Antibody Fv designs against p2-like prophage tail protein X

The target was p2-like prophage tail protein X from Pseudomonadota, possibly a single domain of it.

Target sequence: MRTVRANQGETLDQICYRTFGSTAEVTERALRLNPGLAELGPVLPEGTLILLPETEPTTRRIDTVQLWT

Starting Fv, with heavy (HC) and light (LC) chains each numbered sequentially: VH: QVQLVQSGAEVKKPGASVKVSCKASGYTFTKYFISWVRQAPGQGIEWMGWIIPDNGITNYAQKVQGRVTMTTDRSTSTAYMDLRSLRSDDTAVYYCARQPGFVMQNLSPEKAMEVWGQGTTVTVSS VL: DVVMTQSPLSLPVTLGQPASISCRSSQSLDDDNYVKLLNWFQQRPGQSPRRLIYKISDLDSGVPDRFSGSGSGTDFTLKISRVEAEDVGFYYCMQLDPNEYTFGGGTKVEIK

Predicted complex (target, then binder):
């Protein structure tokens, strides 16, 4: 796991993009790791601390389903 | 009032397993993580892992990986820690502790382990 | 994997005198992407641990102001300005790496 802070005016999608270069499955994983994050709205307060996966989650593979848990 | 109430003391033989419960009250159970730690007699505190009750995601300490399973029951607001293949050096007081998630709206993560259970003594002896 | 080293292991102190407990980390807790944080816990005899200080220096609710925390990088200190009888017990630092939280080995404070 790693932590990042929101910059002024950032959304969760933007944070995931600058951290991993993608947003889809990473954004959903981030919501699950941070209960209550969705309630803050799309734009996060500056300095919001967010728990993220260490590496970009694998979206689909038959044999590798638990590489990051 | 926020409380974590743990199950009673256990005496086990080597090779058995133990399941300790931790019932939460006074707050929204799914809004916080639950950590488990242990303290061997006359020793310091060792972190065992945490669980996110909302979705069951866990993170286990390396030393207990493969022997521990942490679960929750949201309908009873209860967390469980199951430790298998017990050894004499697993003799300890086991604590559950509540910690905030990383979202600033409730509490920041720097306030980890704010509320502790009363402890559960597990004795492993032949 | 961050190792936390506390000193002294045992700290006998006279009532009303100051006490100082050191905690050192094997890695810097200063991190540009996030703040690895350090908390202090007190465990009185026969009780569960209780958080005293979070975020290195912030006192928890209901903690007397005779307690203070300081430090940065790898060196951290818990101070009690005037030790009282109720301060007897064990004190632990903890670093907050979400991959593996680690506690210092503890310091026993007792009245001599």
């Amino acid at each position: 796991m790693r932590t990042v802070r929101a910059n002024q005016g950032e959304t969760l999608d933007q944070i995931c993009y600058r951290t991993f270069g993608s947003t889809a499955e990473v954004t959903e994983r981030a919501l699950r790791l941070n209960p209550g994050l969705a309630e803050l709205g799309p734009v996060l307060p500056e300095g919001t601390l967010i728990l993220l996966p260490e590496t970009e989650p694998t979206t689909r593979r038959i044999d590798t389903v638990q590489l990051w848990t | 009032q926020v409380q974590l109430v743990q199950s009673g003391a256990e005496v086990k033989k080597p090779g058995a397993s133990v399941k300790v419960s931790c019932k939460a009250s006074g707050y929204t159970f799914t809004k916080y993580f639950i950590s488990w730690v242990r303290q061997a007699p006359g020793q310091g505190i060792e972190w065992m892992g945490w669980i996110i009750p909302d979705n069951g995601i866990t993170n286990y300490a390396q030393k207990v990986q493969g022997r521990v399973t942490m679960t929750t029951d949201r309908s009873t607001s209860t967390a469980y820690m199951d430790l298998r293949s017990l050894r004499s050096d697993d003799t300890a007081v086991y604590y559950c502790a509540r910690q905030p998630g990383f979202v600033m709206q409730n509490l920041s993560p720097e306030k980890a382990m704010e509320v502790w259970g009363q402890g559960t003594t597990v004795t492993v002896s032949s | 994997d961050v190792v936390m080293t506390q000193s002294p292991l045992s700290l006998p102190v006279t009532l009303g005198q100051p006490a100082s407990i050191s905690c050192r980390s094997s890695q810097s807790l200063d991190d540009d992407n996030y703040v690895k944080l350090l908390n202090w816990f007190q465990q009185r005899p026969g009780q569960s641990p209780r958080r005293l200080i979070y975020k290195i220096s912030d006192l928890d609710s209901g903690v007397p102001d005779r307690f203070s925390g300081s430090g940065s990088g790898t060196d951290f200190t818990l101070k009690i300005s005037r030790v009282e009888a109720e301060d007897v017990g064990f004190y632990y630092c903890m670093q907050l790496d979400p991959n593996e939280y680690t506690f210092g080995g503890g310091t026993k404070v007792e009245i001599k």

Nothing was tested at the bench, and all structures and binding outcomes are model predictions.

The first trial made LC Y34F/N99I, which, per the model, probably left recognition of the target intact. LC Tyr34 had rested against target Thr3, whereas Phe only grazed target Arg5 and Leu49. LC Ile99 still lay against target Met1 but lacked the amide through which Asn had hydrogen-bonded to its backbone. The starting design remained the parent.

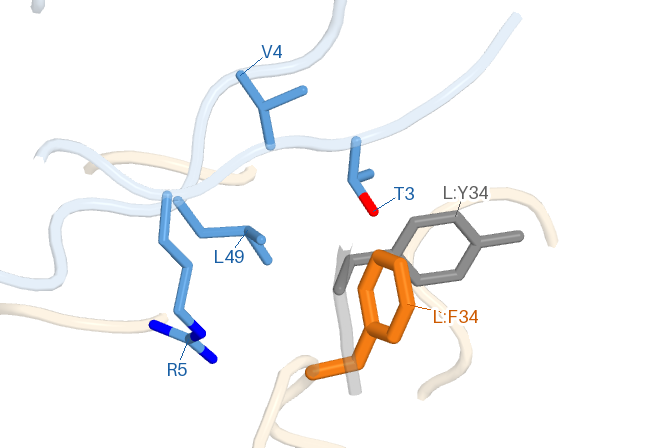
LC Y34F near target Thr3, Val4, Arg5 and Leu49, with the old side chain gray, the new one orange and target residues blue. Only one of the repeated predictions is pictured each time, with dashes for its possible hydrogen bonds; the text follows the consensus of the predictions, so the two can differ.

With HC N55D/V103A in place, the binder was predicted to bind far more tightly, and this became the parent. HC Asp55 traded a hydrogen bond to the backbone of target Arg32 for a salt bridge with its side chain. HC Val103 had leaned on target Asn34, Gly36 and Leu37, while Ala instead made a backbone-to-backbone hydrogen bond with target Leu49, perhaps because a smaller side chain let the loop approach. HC Lys111 also gained a salt bridge with target Glu39. Neither edit was tested alone.

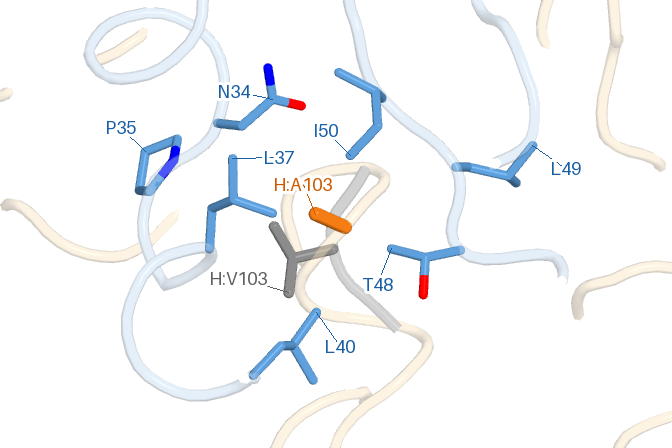
HC V103A with target Asn34, Pro35, Leu37, Leu40 and Thr48 to Ile50.

As far as predicted binding went, HC D55N/LC V35I was detrimental, and the parent was kept. HC Asn55 returned to the backbone of target Arg32, giving up the salt bridge. LC Ile35 touched target Thr3 and Leu49 but lost Val's hydrogen bonds to Thr3 and its contact with target Arg5. The bridge from HC Lys111 to target Glu39 also disappeared.

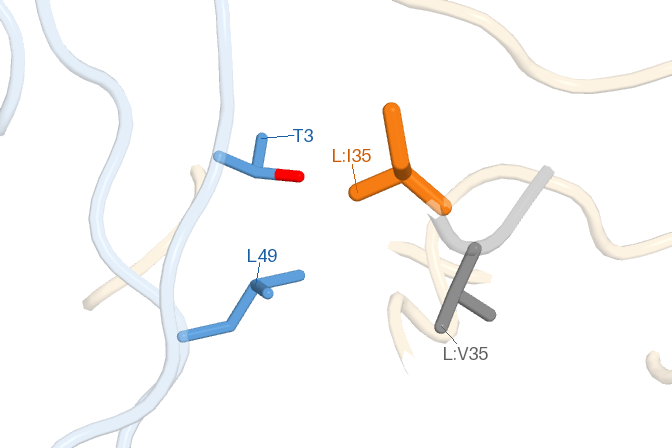
LC V35I with target Thr3 and Leu49, the old binder overlaid on the new pose.

Per the model, HC A103D/LC Y34R probably impaired recognition severely, and it was dropped. No reliable complex emerged, so explanations rest on the parent's contacts. Asp may have brought a charge too close to the hydrophobic surface around target Leu49. Arg replaced LC Tyr34, which had hydrogen-bonded to target Glu54 and lain against target Arg2, a possible source of repulsion.

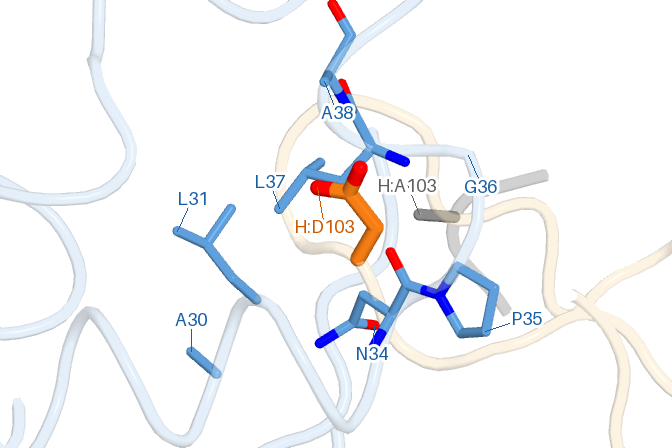
HC A103D overlaid on the parent's pose, near target Ala30, Leu31 and Asn34 to Ala38.

Once HC K31Y/F33G was introduced, the binder was expected to bind far more loosely, and the parent stayed. The model could not place the variant with confidence. HC Lys31 had only brushed target Pro35, but HC Phe33 had covered target Pro35 and Leu51. Removing that ring plausibly left a gap, although the bulky Tyr may have contributed.

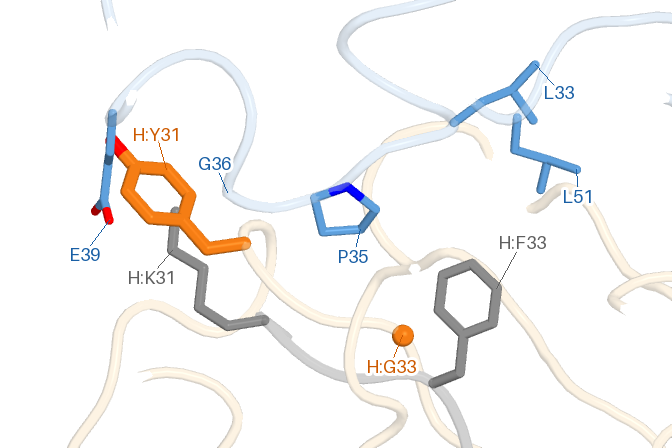
HC K31Y/F33G with target Leu33, Pro35, Gly36, Glu39 and Leu51.

For predicted binding, HC F33L/LC L37F was neutral, and it was not kept. HC Leu33 scarcely reached target Pro35 and no longer met Leu51, while LC Phe37 lost Leu's contact with target Leu49. The binder shifted, and HC Asp55 gained a salt bridge with target Arg29, which may have helped offset the losses.

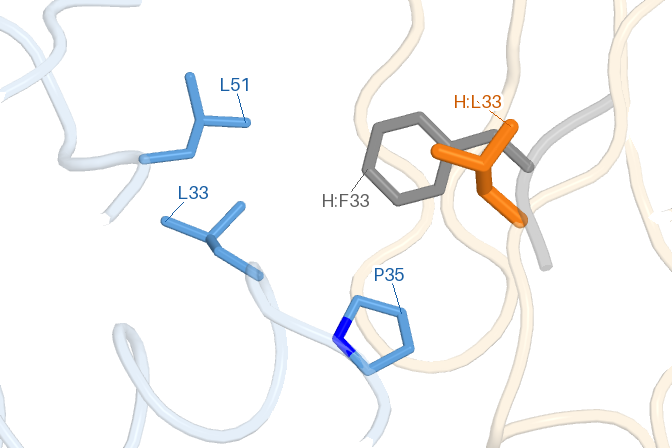
HC F33L with target Leu33, Pro35 and Leu51.

The model indicated that HC A103P/LC D32I probably impaired recognition greatly, and the pair was discarded with no dependable pose. LC Asp32 had made no lasting target contact, whereas the backbone of HC Ala103 had bonded to target Leu49. Proline lacks an amide hydrogen and restricts the backbone, so it may have disrupted that pairing.

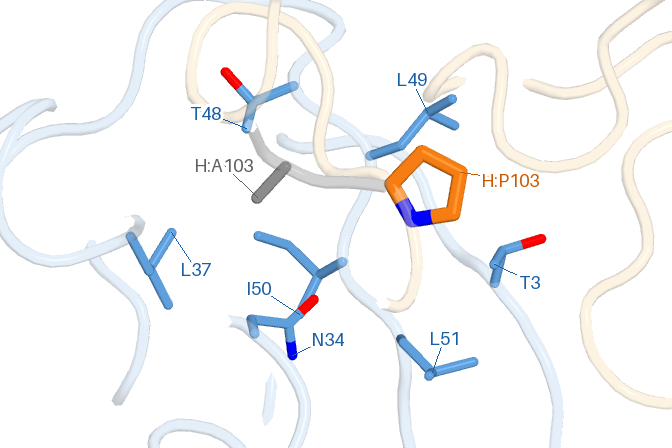
HC A103P overlaid on the parent's pose, near target Thr3, Asn34, Leu37 and Thr48 to Leu51.

Carrying HC D55L/A103I, the binder was predicted to bind much more loosely, so the parent stood. Again the complex was too uncertain to interpret. Leu could not supply the polar contact that either Asp or Asn had made with target Arg32. Ile, branched like the original Val and larger, may have held the HC loop away from target Leu49.

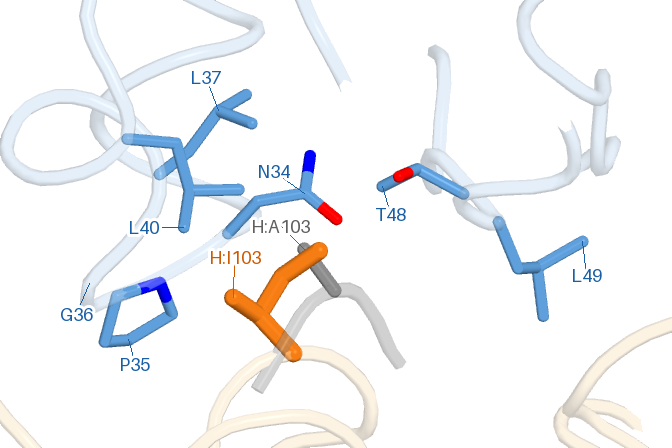
HC A103I with target Asn34 to Leu37, Leu40, Thr48 and Leu49.

In terms of modelled binding, HC K31M/LC V35I was beneficial, and it became the parent. HC Met31 settled against target Gly36, where an uncharged chain may fit better than Lys, which had only skimmed target Pro35. LC Ile35 kept the backbone pairing with target Thr3 and the contacts with Arg5 and Leu49, and added packing against Thr3 and Val4. Since V35I had also appeared in a weaker variant, its effect may depend on context.

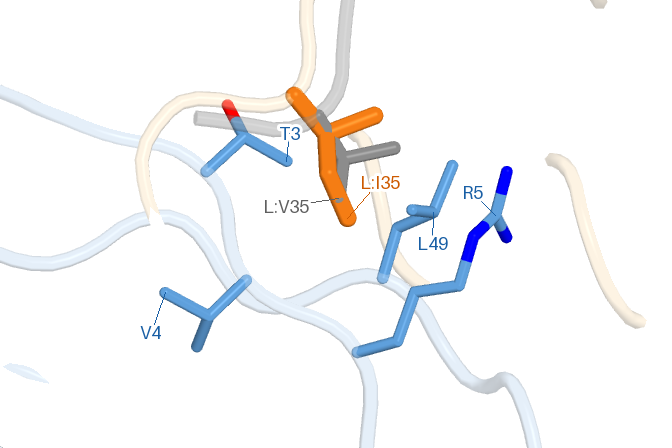
LC V35I with target Thr3, Val4, Arg5 and Leu49.

Per the model, HC F33Y/LC D32E probably left recognition intact, and the parent was unchanged. HC Tyr33 stayed on target Pro35 and gained a hydrogen bond to the backbone of target Leu33, but lost contact with target Leu51, possibly an even trade. LC Glu32, like Asp, only grazed target Thr3 and Val4.

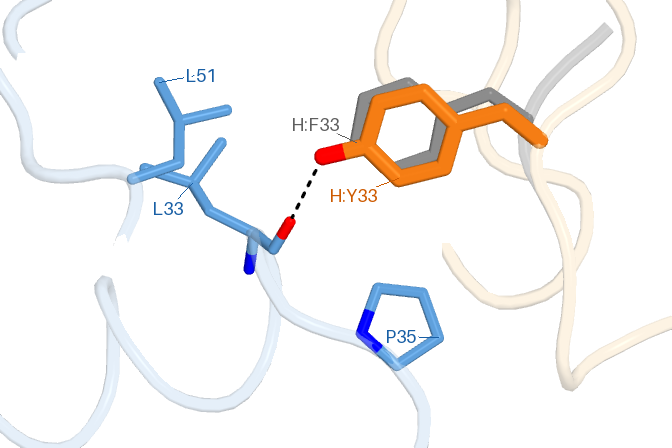
HC F33Y with target Leu33, Pro35 and Leu51.

With HC F102Y/LC Y34N, the binder was expected to bind more loosely, and the edits were set aside. HC Tyr102 preserved Phe's contacts with target Thr3, Leu49 and Leu51. The shorter LC Asn34 lost Tyr's hold on target Arg2 and Glu54, and the salt bridge from HC Asp55 to target Arg32 also broke. Those losses, or a new hydroxyl among leucines, could explain the decline.

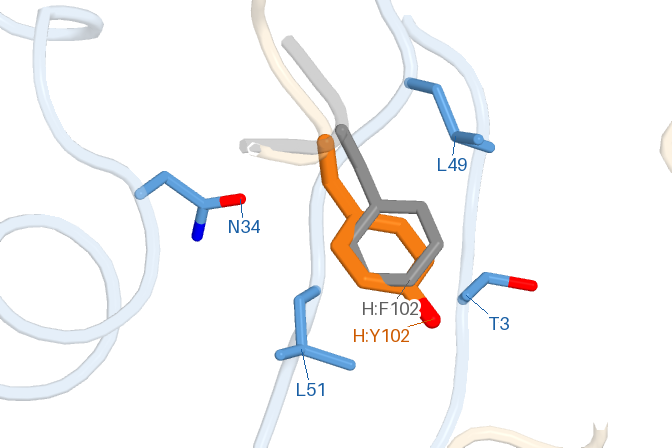
HC F102Y with target Thr3, Asn34, Leu49 and Leu51.

As far as computed binding went, HC L107W/LC P98L was highly detrimental and was not carried forward. No trustworthy pose was found. HC Leu107 had rested on target Leu40, and LC Pro98 against target Met1, Arg2 and Leu51. Trp may have been too large, or losing proline may have reshaped the LC loop.

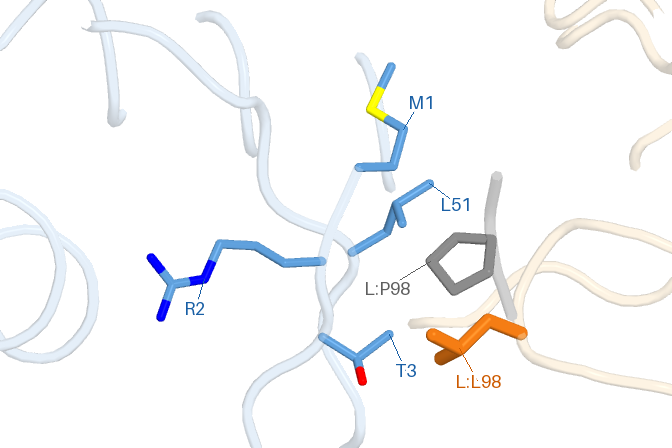
LC P98L with target Met1, Arg2, Thr3 and Leu51.

According to the model, HC D55N/M113E probably enhanced recognition, and it became the parent. HC Asn55 again swapped the salt bridge with target Arg32 for a hydrogen bond to its backbone, and neither Met nor Glu at HC 113 made steady target contact. Elsewhere, LC Asn33 and Tyr34 gained backbone hydrogen bonds with target Thr3, while HC Trp50 and Phe102 lost target Leu51. The contacts at the edited sites did not explain the gain, but the salt bridge appeared dispensable.

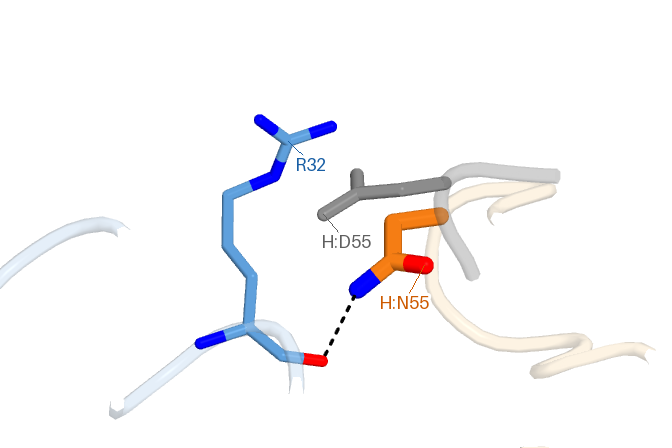
HC D55N with target Arg32.

Once HC F102E/LC I35Y was introduced, predicted binding was far looser, and the parent was retained. The variant had no credible pose. Glu put a charge where HC Phe102 had lain against target Thr3, and Tyr may have crowded the space LC Ile35 filled beside target Thr3, Val4, Arg5 and Leu49.

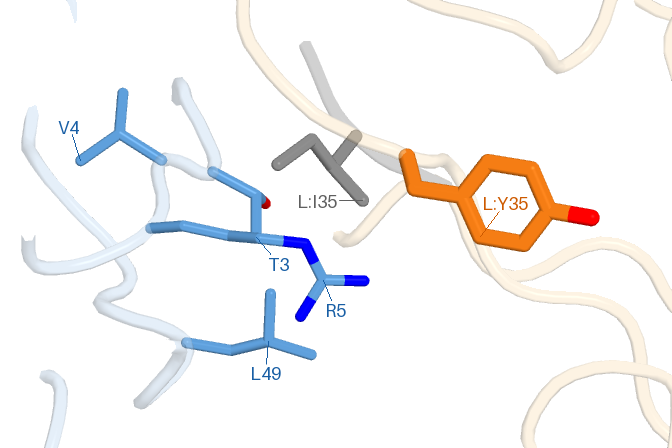
LC I35Y overlaid on the parent's pose, near target Thr3, Val4, Arg5 and Leu49.

Retried on this parent, HC F33Y/LC D32E was neutral for predicted binding and was not adopted. HC Tyr33 kept target Pro35 and again bonded to the backbone of target Leu33, while LC Glu32 stayed peripheral. HC Phe102 regained target Leu51, but LC Asn33 and Tyr34 lost their backbone bonds with target Thr3, perhaps cancelling the gains.

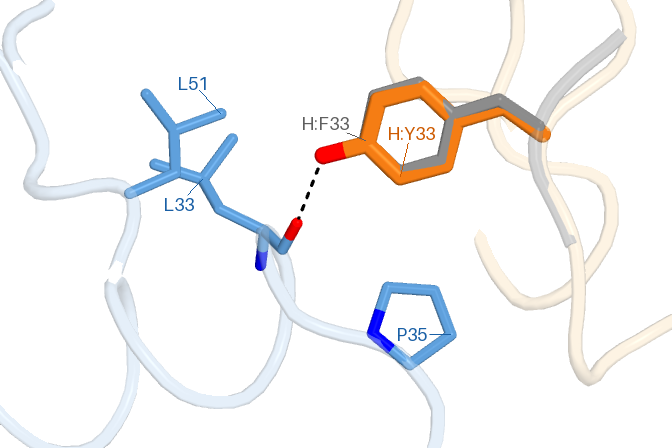
HC F33Y with target Leu33, Pro35 and Leu51.

Per the model, LC Y34N/I35V probably left recognition intact, and the parent stayed. LC Asn34 lost target Glu54 but, unlike in its earlier trial, touched target Arg2 and hydrogen-bonded to the Thr3 backbone. LC Val35 gave up target Val4 while keeping its backbone pairing with Thr3. Renewed contact of HC Trp50 and Phe102 with target Leu51 may have compensated.

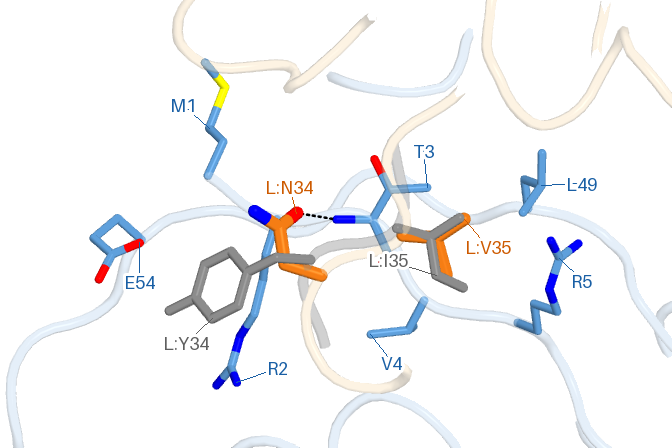
LC Y34N/I35V with target Met1 to Arg5, Leu49 and Glu54.

With HC A103D/LC N33W, the binder was predicted to bind far more loosely, and the variant was dropped. Its pose could not be established. Both replaced residues had made backbone hydrogen bonds, HC Ala103 with target Leu49 and LC Asn33 with target Thr3. The recurrence of Asp103 in a much weaker variant cast suspicion on it, though the bulk of Trp could also have interfered.

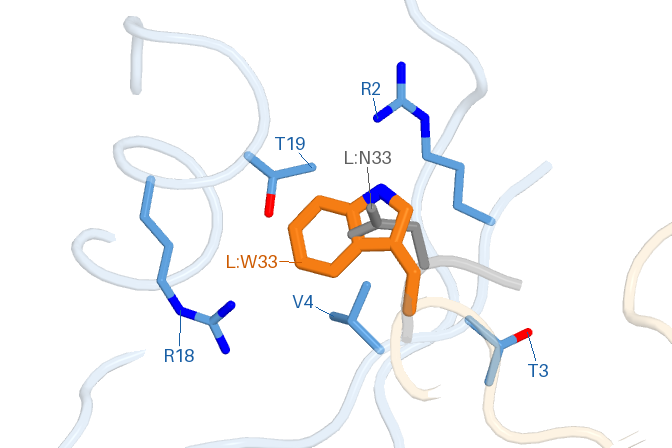
LC N33W overlaid on the parent's pose, near target Arg2, Thr3, Val4, Arg18 and Thr19.

The best design was the parent produced by HC D55N/M113E. It differed from the start by HC K31M/V103A/M113E and LC V35I, and was predicted to bind far better, with a confidently modelled interface.

Final sequence: VH: QVQLVQSGAEVKKPGASVKVSCKASGYTFTMYFISWVRQAPGQGIEWMGWIIPDNGITNYAQKVQGRVTMTTDRSTSTAYMDLRSLRSDDTAVYYCARQPGFAMQNLSPEKAEEVWGQGTTVTVSS VL: DVVMTQSPLSLPVTLGQPASISCRSSQSLDDDNYIKLLNWFQQRPGQSPRRLIYKISDLDSGVPDRFSGSGSGTDFTLKISRVEAEDVGFYYCMQLDPNEYTFGGGTKVEIK

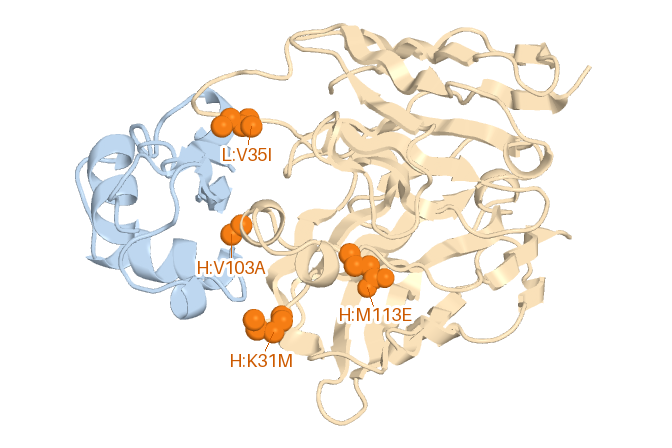
The final complex, with the target pale blue, the binder pale orange and side chains that differ from the start as orange spheres.

Overall, the predictions favored backbone pairing with two target strands, through HC 103 at target Leu49 and LC 33 to 35 at target Thr3. HC 103 did best as a small Ala, and LC 35 suited Ile or Val, while LC 34 accepted Tyr and, in some settings, Phe or Asn. HC 55 suited Asn or Asp facing target Arg32.

Around these bonds, the favored contacts were largely hydrophobic. Phe or Tyr at HC 33 covered target Pro35, with Leu tolerated in a shifted pose. HC Met31 met target Gly36, HC Phe102 target Thr3, HC Leu107 target Leu40, and LC Pro98 target Met1 and Leu51. Unedited HC Trp50 lay against target Met1, and HC Ile52 and Ile57 against target Leu33.

The predictions argued most consistently against Asp, Pro or Ile at HC 103. They also disfavored variants with Gly at HC 33, Leu at HC 55 or LC 98, a charge at HC 102 or LC 34, or a large aromatic at HC 107, LC 33 or LC 35. Every edit came paired with another, so these single-position preferences remain inferences.